The target is an ABM domain-containing protein from Gammaproteobacteria.

Target sequence: MSQNVVEIVKFKLAPGVSEQDFLPLNEAFQAFIAEQPGLLYRSLAKQPDNHGYIDVIYWQSMEDSKRTAEAFNNSAACMDFLALIDKDSVVMTHNMIIAQSACTG

Starting antibody Fv, with VH and VL each numbered sequentially: VH: QVQLQQSGPRLVRPSQTLSLTCAISGDSVRSPWAIWSWIRQSPSRGLEWLGRTEANPRVRNDYAVSVKSRITVNPDTSRNQFTLQLNSVTPEDTALYYCARLLISVSEFRMLLQYWGQGTLVTVSS VL: QSALTQPASVSGSPGQSITISCTGTSSNIGGGNPVSWYQQHPDKAPKVLLYEAEPANSGVSSRFSGSKSGNTASLTISGLQAEDQADYHCSSKADSRTYVFGGGTKLTVL

Modelled complex:
């Protein structure tokens, strides 16, 4: 069984881009990523006081994350999403998950 | 493979507008992975970054403070190119001008000037 | 005046190691912004060597290495060879979306 991975991406919107412009493109990106093999869960969070966003993506394996990164390049939804991001602001990490709690309602 | 081919005049008179073109092959000027830049080089100032465009009407261009009032960078999607326009030139604008592409690495999101045009030496003189 | 300060020239003999410094301010290098290094041979466009102290691509010799501390980045060339004779430029982001270069350093291999 592969080790689970959490991908964490911090970013801001490009200058002149509003959250209102961004959110529909995030919906399209969500549809893309939901179809990717090995996706476990995604949460896109907004940081307080316009400090940007944190995208937290759980993958079944590092291989699933890498394959999705390659598929990203061929998706119109992903390219539209990327176009609204301040590329100079992106910080991206992939981390092996060593402990996880069960989700309880 | 991305290639950048420059064209434009080599002599411009003072007070006129300097216009240069950078034609792109192997990529689209609209690529969201690309940031298109102009850089110039002179003996007195070395390399000087001038400005950038993402060729996206939703995203504003950014320009160096030293030229901000005189510069425009224009993408042209129909010809897959981008241009530099520098107004009201003086002899101090004499330089070797380069266009370049910032490469964004997919998995690490690194931004570096990996692709450069061949350079155009522009002299501003009467 | 360049936004980043480099020595105008350095020299070394074949086989030696040399280091080129690049000093900025808290608004660029000192703020943690990434530093890039470029090599430029005569009549050629600059070619990227390092990004954030690491080789920019697999074609960059392991003889080139970098470091960054405080306001200063350094490029070190070990095992100096005749073909290393060139101009070397550092670059960093100046604010969120603009860039600056150093004045350049001419390396002479004696």
């Amino acid at each position: 069984m592969s080790q689970n991975v959490v991908e964490i991406v911090k970013f801001k919107l490009a200058p002149g881009v509003s959250e209102q412009d961004f959110l529909p493109l995030n919906e399209a990106f969500q549809a893309f990523i939901a179809e990717q093999p090995g996706l476990l869960y995604r949460s896109l969070a907004k940081q307080p006081d316009n400090h940007g966003y944190i995208d937290v993506i759980y993958w079944q394996s590092m291989e699933d994350s890498k394959r999705t990164a390659e598929a990203f390049n061929n998706s119109a939804a992903c390219m539209d999403f990327l176009a609204l991001i301040d590329k100079d602001s992106v910080v991206m990490t992939h981390n092996m998950i060593i402990a996880q709690s069960a989700c309880t309602g | 493979q991305v290639q950048l081919q420059q064209s434009g005049p080599r002599l411009v008179r003072p007070s006129q507008t300097l216009s240069l073109t950078c034609a792109i092959s192997g990529d689209s000027v609209r690529s969201p992975w690309a940031i298109w830049s102009w850089i110039r080089q002179s003996p007195s100032r070395g390399l000087e970054w001038l400005g950038r465009t993402e060729a996206n009407p939703r995203v504003r261009n950014d320009y160096a403070v030293s030229v901000k009032s005189r510069i425009t960078v224009n993408p042209d999607t129909s010809r897959n190119q981008f241009t530099l326009q520098l107004n009201s030139v003086t002899p101090e604008d004499t330089a070797l001008y380069y266009c370049a592409r910032l490469l964004i690495s997919v998995s690490e999101f690194r931004m570096l000037l990996q692709y450069w045009g061949q350079g155009t030496l522009v002299t501003v003189s009467s | 005046q360049s936004a980043l300060t480099q020595p105008a020239s350095v020299s070394g003999s074949p086989g030696q190691s040399i280091t080129i410094s690049c000093t900025g301010t808290s608004s660029n290098i000192g703020g943690g912004n990434p530093v890039s290094w470029y090599q430029q041979h005569p009549d050629k466009a600059p070619k990227v060597l390092l990004y954030e102290a690491e080789p920019a691509n697999s074609g960059v010799s392991s003889r080139f290495s970098g470091s960054k501390s405080g306001n200063t980045a350094s490029l070190t060339i070990s095992g100096l060879q005749a073909e290393d004779q060139a101009d070397y430029h550092c670059s960093s982001k100046a604010d969120s979306r603009t860039y600056v270069f150093g004045g350049g350093t001419k390396l002479t291999v004696l």

All structures and binding outcomes here are computed predictions, not measurements.

The first design puts VH F109Y into CDR-H3 of the starting template, where the phenylalanine rests against target L82, K87 and V90. The substitution is predicted to be neutral and is not kept. Tyrosine hydrogen-bonds to the K87 backbone and contacts V90 and M92 but leaves L82, so gains and losses may cancel.

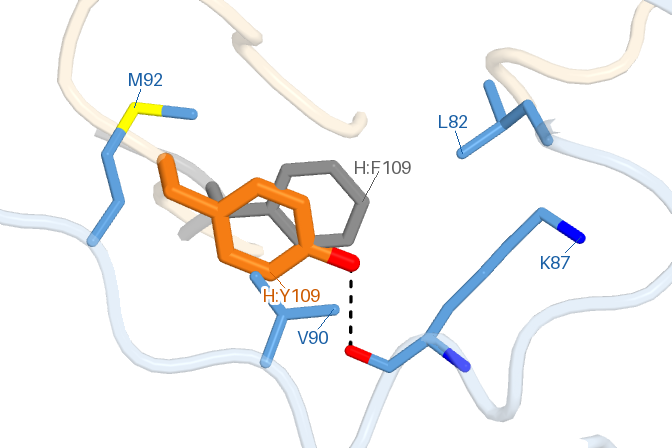
VH F109Y beside target L82, K87, V90 and M92, with the old side chain gray, the new one orange and target residues blue. The close-ups each come from a single predicted structure, whose polar contacts are dashed; some don't hold up in repeat predictions, and the text doesn't count them.

VH S107W replaces a CDR-H3 serine that only grazes target M92 and H94. The design is level with the template by the score, so serine stays. Tryptophan reaches target M62, K66, A69 and H94 and hydrogen-bonds to S65 and H94. The contacts do not explain why this brings no gain.

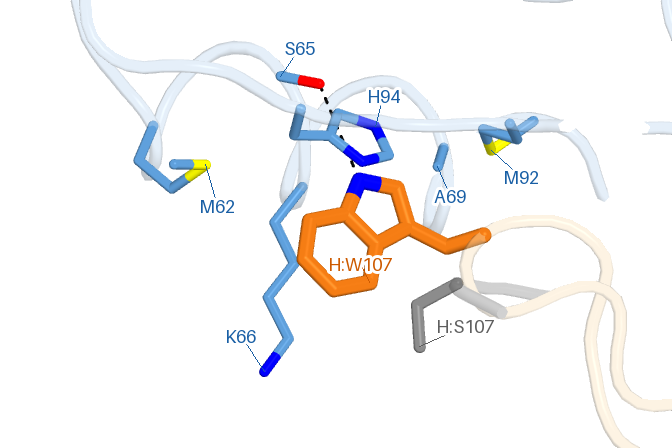
VH S107W with target M62, S65, K66, A69, M92 and H94.

VH I104V shortens a CDR-H3 side chain lying against target K87. This is predicted to be tolerated, and the template is unchanged. Valine has no stable target contact, but VH P32 and I35 pick up K87 and VH F109 reaches target M92, which may compensate.

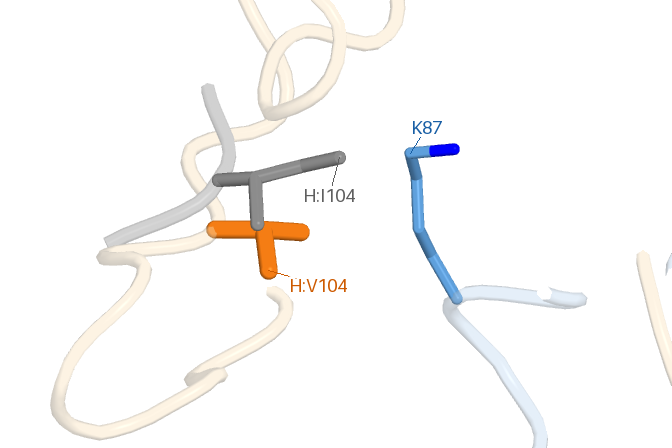
VH I104V with target K87.

VH S107Q + VL Y99H changes the same serine along with a CDR-L3 tyrosine that hydrogen-bonds to target D88. The pair is computed to make no real difference and is set aside. Both new side chains merely brush the target. A new salt bridge from VL K93 to D88 possibly offsets the lost hydrogen bond.

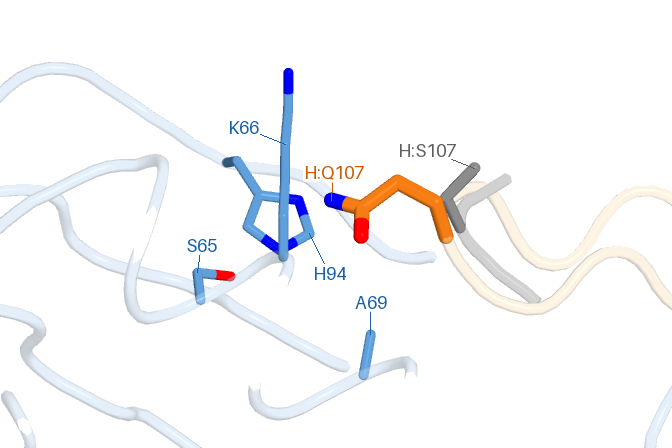
VH S107Q with target S65, K66, A69 and H94.

VH F109A removes the ring that sits on target L82, K87 and V90. It is predicted to be deleterious and is dropped. Alanine scarcely reaches V90 and M92, and VH V106 loses target A69. Since tyrosine is tolerated, this largely nonpolar patch probably needs a large side chain to cover it.

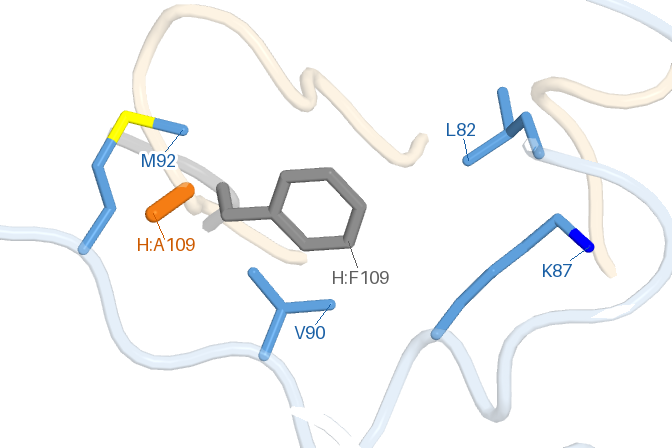
VH F109A with target L82, K87, V90 and M92.

In CDR-H2, VH R58S replaces an arginine in glancing contact with target P15, G16, V17 and L84. The prediction is neutral, leaving the template as it is. Serine skims the same P15 to V17 loop, and VH I35 gains target K87. The arginine apparently contributes little.

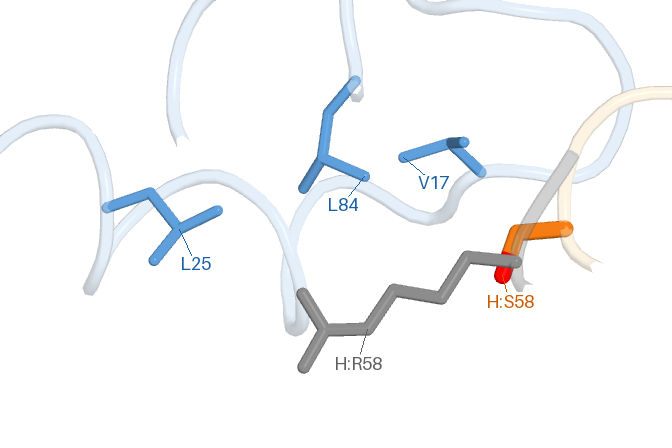
VH R58S with target V17, L25 and L84.

In CDR-H1, VH W33L replaces a tryptophan that lies against target F72, N73, M79 and L82 and hydrogen-bonds to N73. This design is far superior by the score and becomes the template. Leucine keeps only M79 and L82. A compact aliphatic side chain may fit this helical surface with less strain than an indole, though the contacts alone do not explain so large a gain.

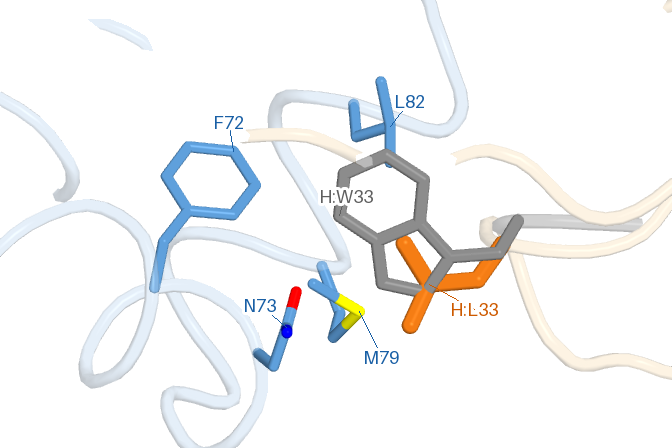
VH W33L with target F72, N73, M79 and L82.

VL R97K alters a CDR-L3 arginine that now touches target P15 and D88 and forms a salt bridge with D86. The swap is predicted to be tolerated but is not carried forward. Lysine pairs with both aspartates, while packing on target A14 and P15 is lost, as is the VH M111 contact with K87. Better charge pairing may balance poorer packing.

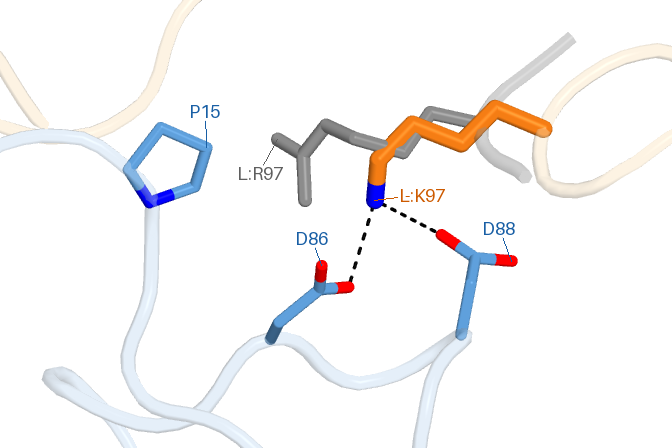
VL R97K with target P15, D86 and D88.

VH R58S comes up again on the L33 template, where the arginine forms a salt bridge with target D21. It is predicted to be neutral here too, and arginine stays. Serine only skims target P15, G16 and V17, while VH I35 again gains K87. The bridge seems dispensable, as exposed ion pairs often are.

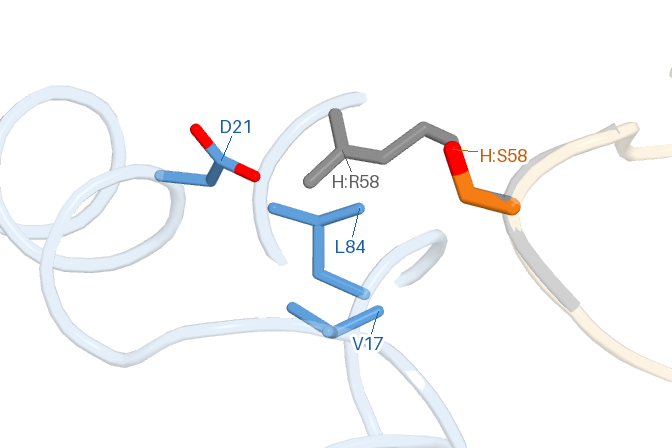
VH R58S with target V17, D21 and L84.

VH I104Y puts an aromatic ring in place of the isoleucine on target K87. The result is computed to be unfavorable, so isoleucine remains. Tyrosine contacts K87 and L82, but VH P32 and L33 both lose L82, and VH N56 loses its hydrogen bond to target A83. Despite new hydrogen bonds elsewhere, the ring likely crowds CDR-H1 off the helix.

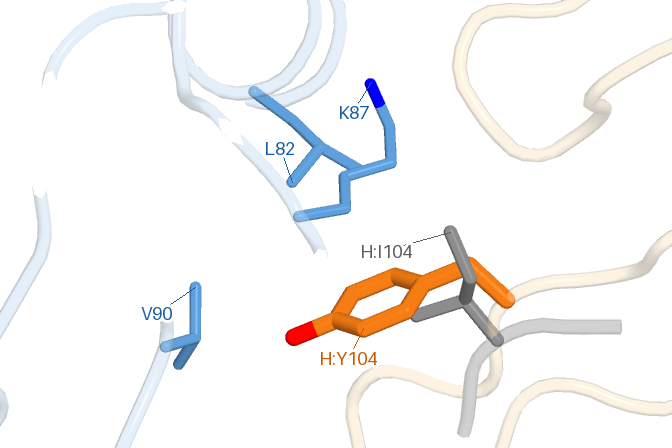
VH I104Y with target L82, K87 and V90.

VH Q114D changes a CDR-H3 glutamine with no lasting target contact. The substitution is predicted to be beneficial and joins the template. Aspartate makes no stable contact either, so the interface offers no explanation. An effect on loop conformation or overall charge is possible.

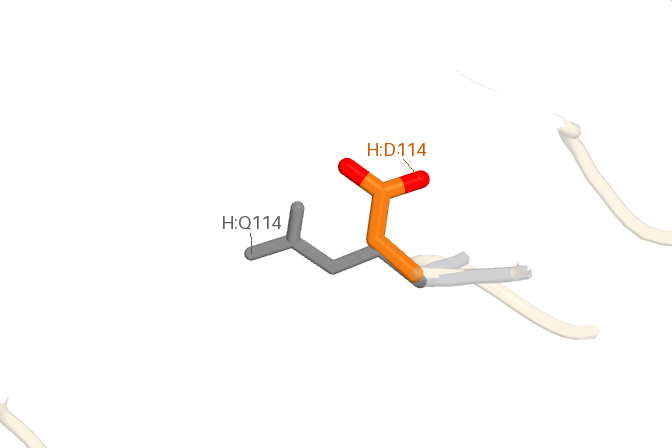
VH Q114D, with no target residue near enough to draw.

VH I104P returns to the isoleucine against target K87. This design is far inferior by the score and is discarded. Proline hardly reaches K87, VH P32 loses target L82, and VH L33 loses a contact it has with N73 in this template. Valine gives up K87 without penalty, so the likelier cause is proline's restricted backbone distorting CDR-H3.

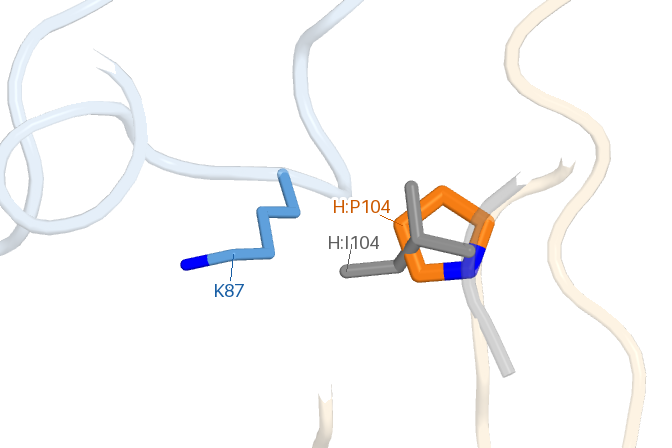
VH I104P with target K87.

VH R52F + VH V106Y replaces the CDR-H2 arginine paired with target D88 and the CDR-H3 valine resting on target A69 and F72. The combination is predicted to be severely damaging and is not kept. No reliable binding pose emerges, so there are no new contacts to read. Losing the salt bridge, forcing a ring against the helix, or both could be responsible.

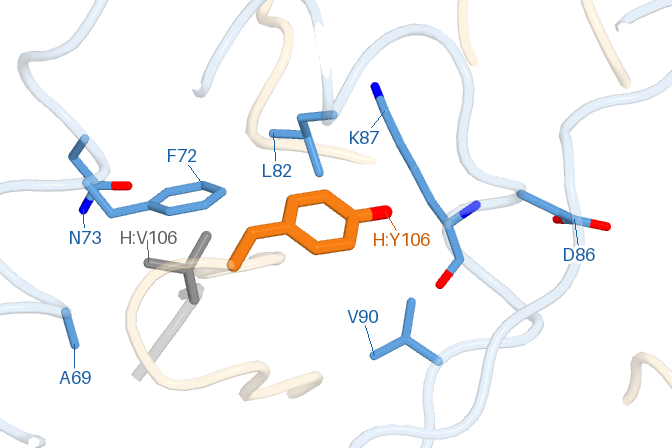
VH V106Y with target residues including A69, F72, N73 and L82.

VL S96N changes a CDR-L3 serine at the fringe of target D88. The computed effect is negligible, and the template stands. Asparagine makes no persistent contact, which suggests that this position does little at the interface.

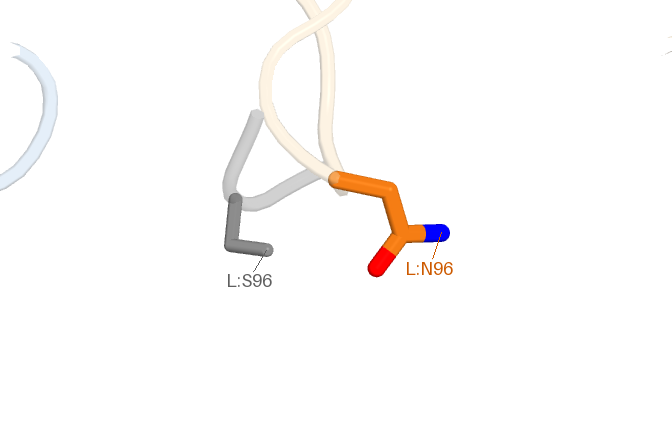
VL S96N, with no target residue close enough to show.

VL K93T removes a CDR-L3 lysine that leans on target D88 and hydrogen-bonds to its backbone. The change is predicted to be tolerated, though lysine is retained. Threonine lets go of the target, perhaps at little cost because VH R52 and VL Y99 also engage D88.

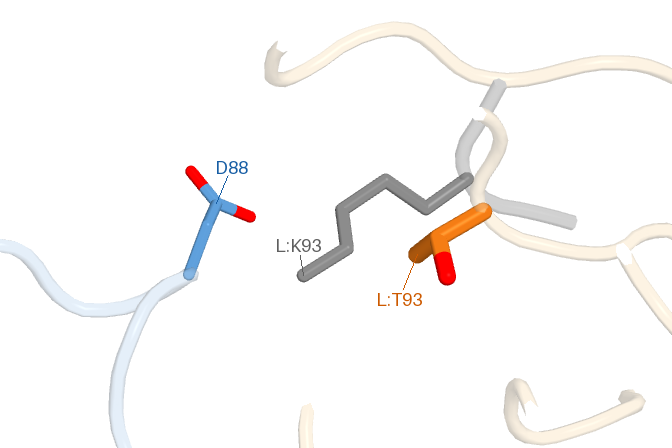
VL K93T with target D88.

VH P32Q + VH E54D alters the CDR-H1 proline on target M79, L82 and A83 and the CDR-H2 glutamate paired with target K87. Together they are computed to be unfavorable, and neither is kept. Aspartate preserves the salt bridge and glutamine adds hydrogen bonds to K87, but VH positions 32 and 33 lose L82 and VH V106 loses target A69. The lost packing may outweigh the polar gains, although neither substitution is tested alone.

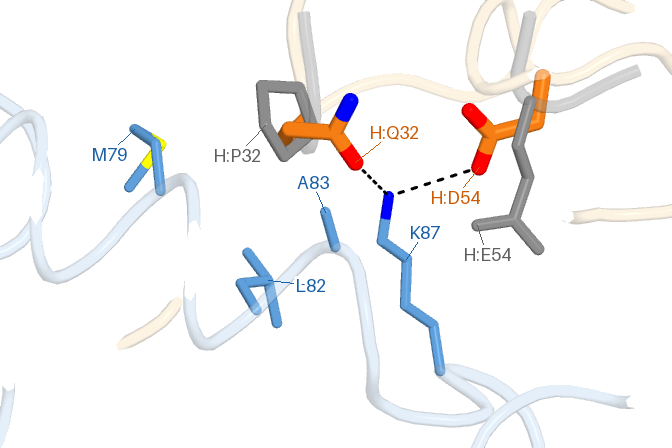
VH P32Q + VH E54D with target M79, L82, A83 and K87.

VH N56T + VH F109W changes a CDR-H2 asparagine hydrogen-bonded to the target A83 backbone and the phenylalanine now covering target L82, K87, V90 and M92. The pair is predicted to be advantageous and enters the template. Threonine sits against A83, while tryptophan covers the same patch as before and hydrogen-bonds to the K87 backbone. VH P57 gains target A14, and VH R60 pairs with D86. In exchange, VH E54 loses its K87 bridge and lies near the like-charged D88, and VL K93 and Y99 lose their hydrogen bonds to D88. Fuller packing plausibly outweighs these costs, but the credit cannot be assigned to either substitution.

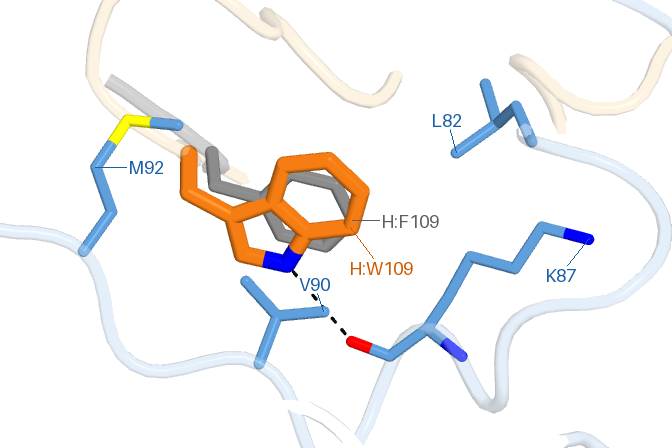
VH F109W with target L82, K87, V90 and M92.

The top-ranked design of the series carries VH W33L + N56T + F109W + Q114D, with VL unchanged. It is far superior to the start by the score, and its interface is modelled with confidence.

Final sequence: VH: QVQLQQSGPRLVRPSQTLSLTCAISGDSVRSPLAIWSWIRQSPSRGLEWLGRTEATPRVRNDYAVSVKSRITVNPDTSRNQFTLQLNSVTPEDTALYYCARLLISVSEWRMLLDYWGQGTLVTVSS VL: QSALTQPASVSGSPGQSITISCTGTSSNIGGGNPVSWYQQHPDKAPKVLLYEAEPANSGVSSRFSGSKSGNTASLTISGLQAEDQADYHCSSKADSRTYVFGGGTKLTVL

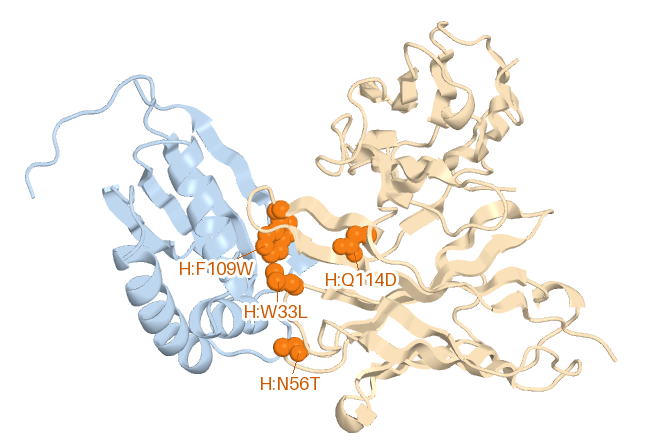
The whole final complex, with the target pale blue, the binder pale orange and side chains that differ from the start as orange spheres.

For this target, the predictions favor compact nonpolar side chains on the helical surface around target M79, L82 and A83, supplied by VH P32 and L33. The patch formed by target L82, K87, V90 and M92 appears to need an aromatic residue at VH 109, with tryptophan ranking highest when accompanied by VH T56. VH 104 suits isoleucine or valine, and aspartate is preferred to glutamine at VH 114 for reasons the contacts do not show. In the final model, the target's acidic D86 and D88 face basic VH R60, VH R52 and VL K93, although that lysine is replaceable in an earlier template.

The predictions argue against tryptophan at VH 33, alanine at VH 109, and tyrosine or proline at VH 104, as well as the pairs VH R52F + V106Y and VH P32Q + E54D. The substitutions tried at VH 58 and 107 and in CDR-L3 make little difference. Extra contacts alone are a poor guide, and every design modelled with CDR-H1 losing contact with target L82 ranks below its template.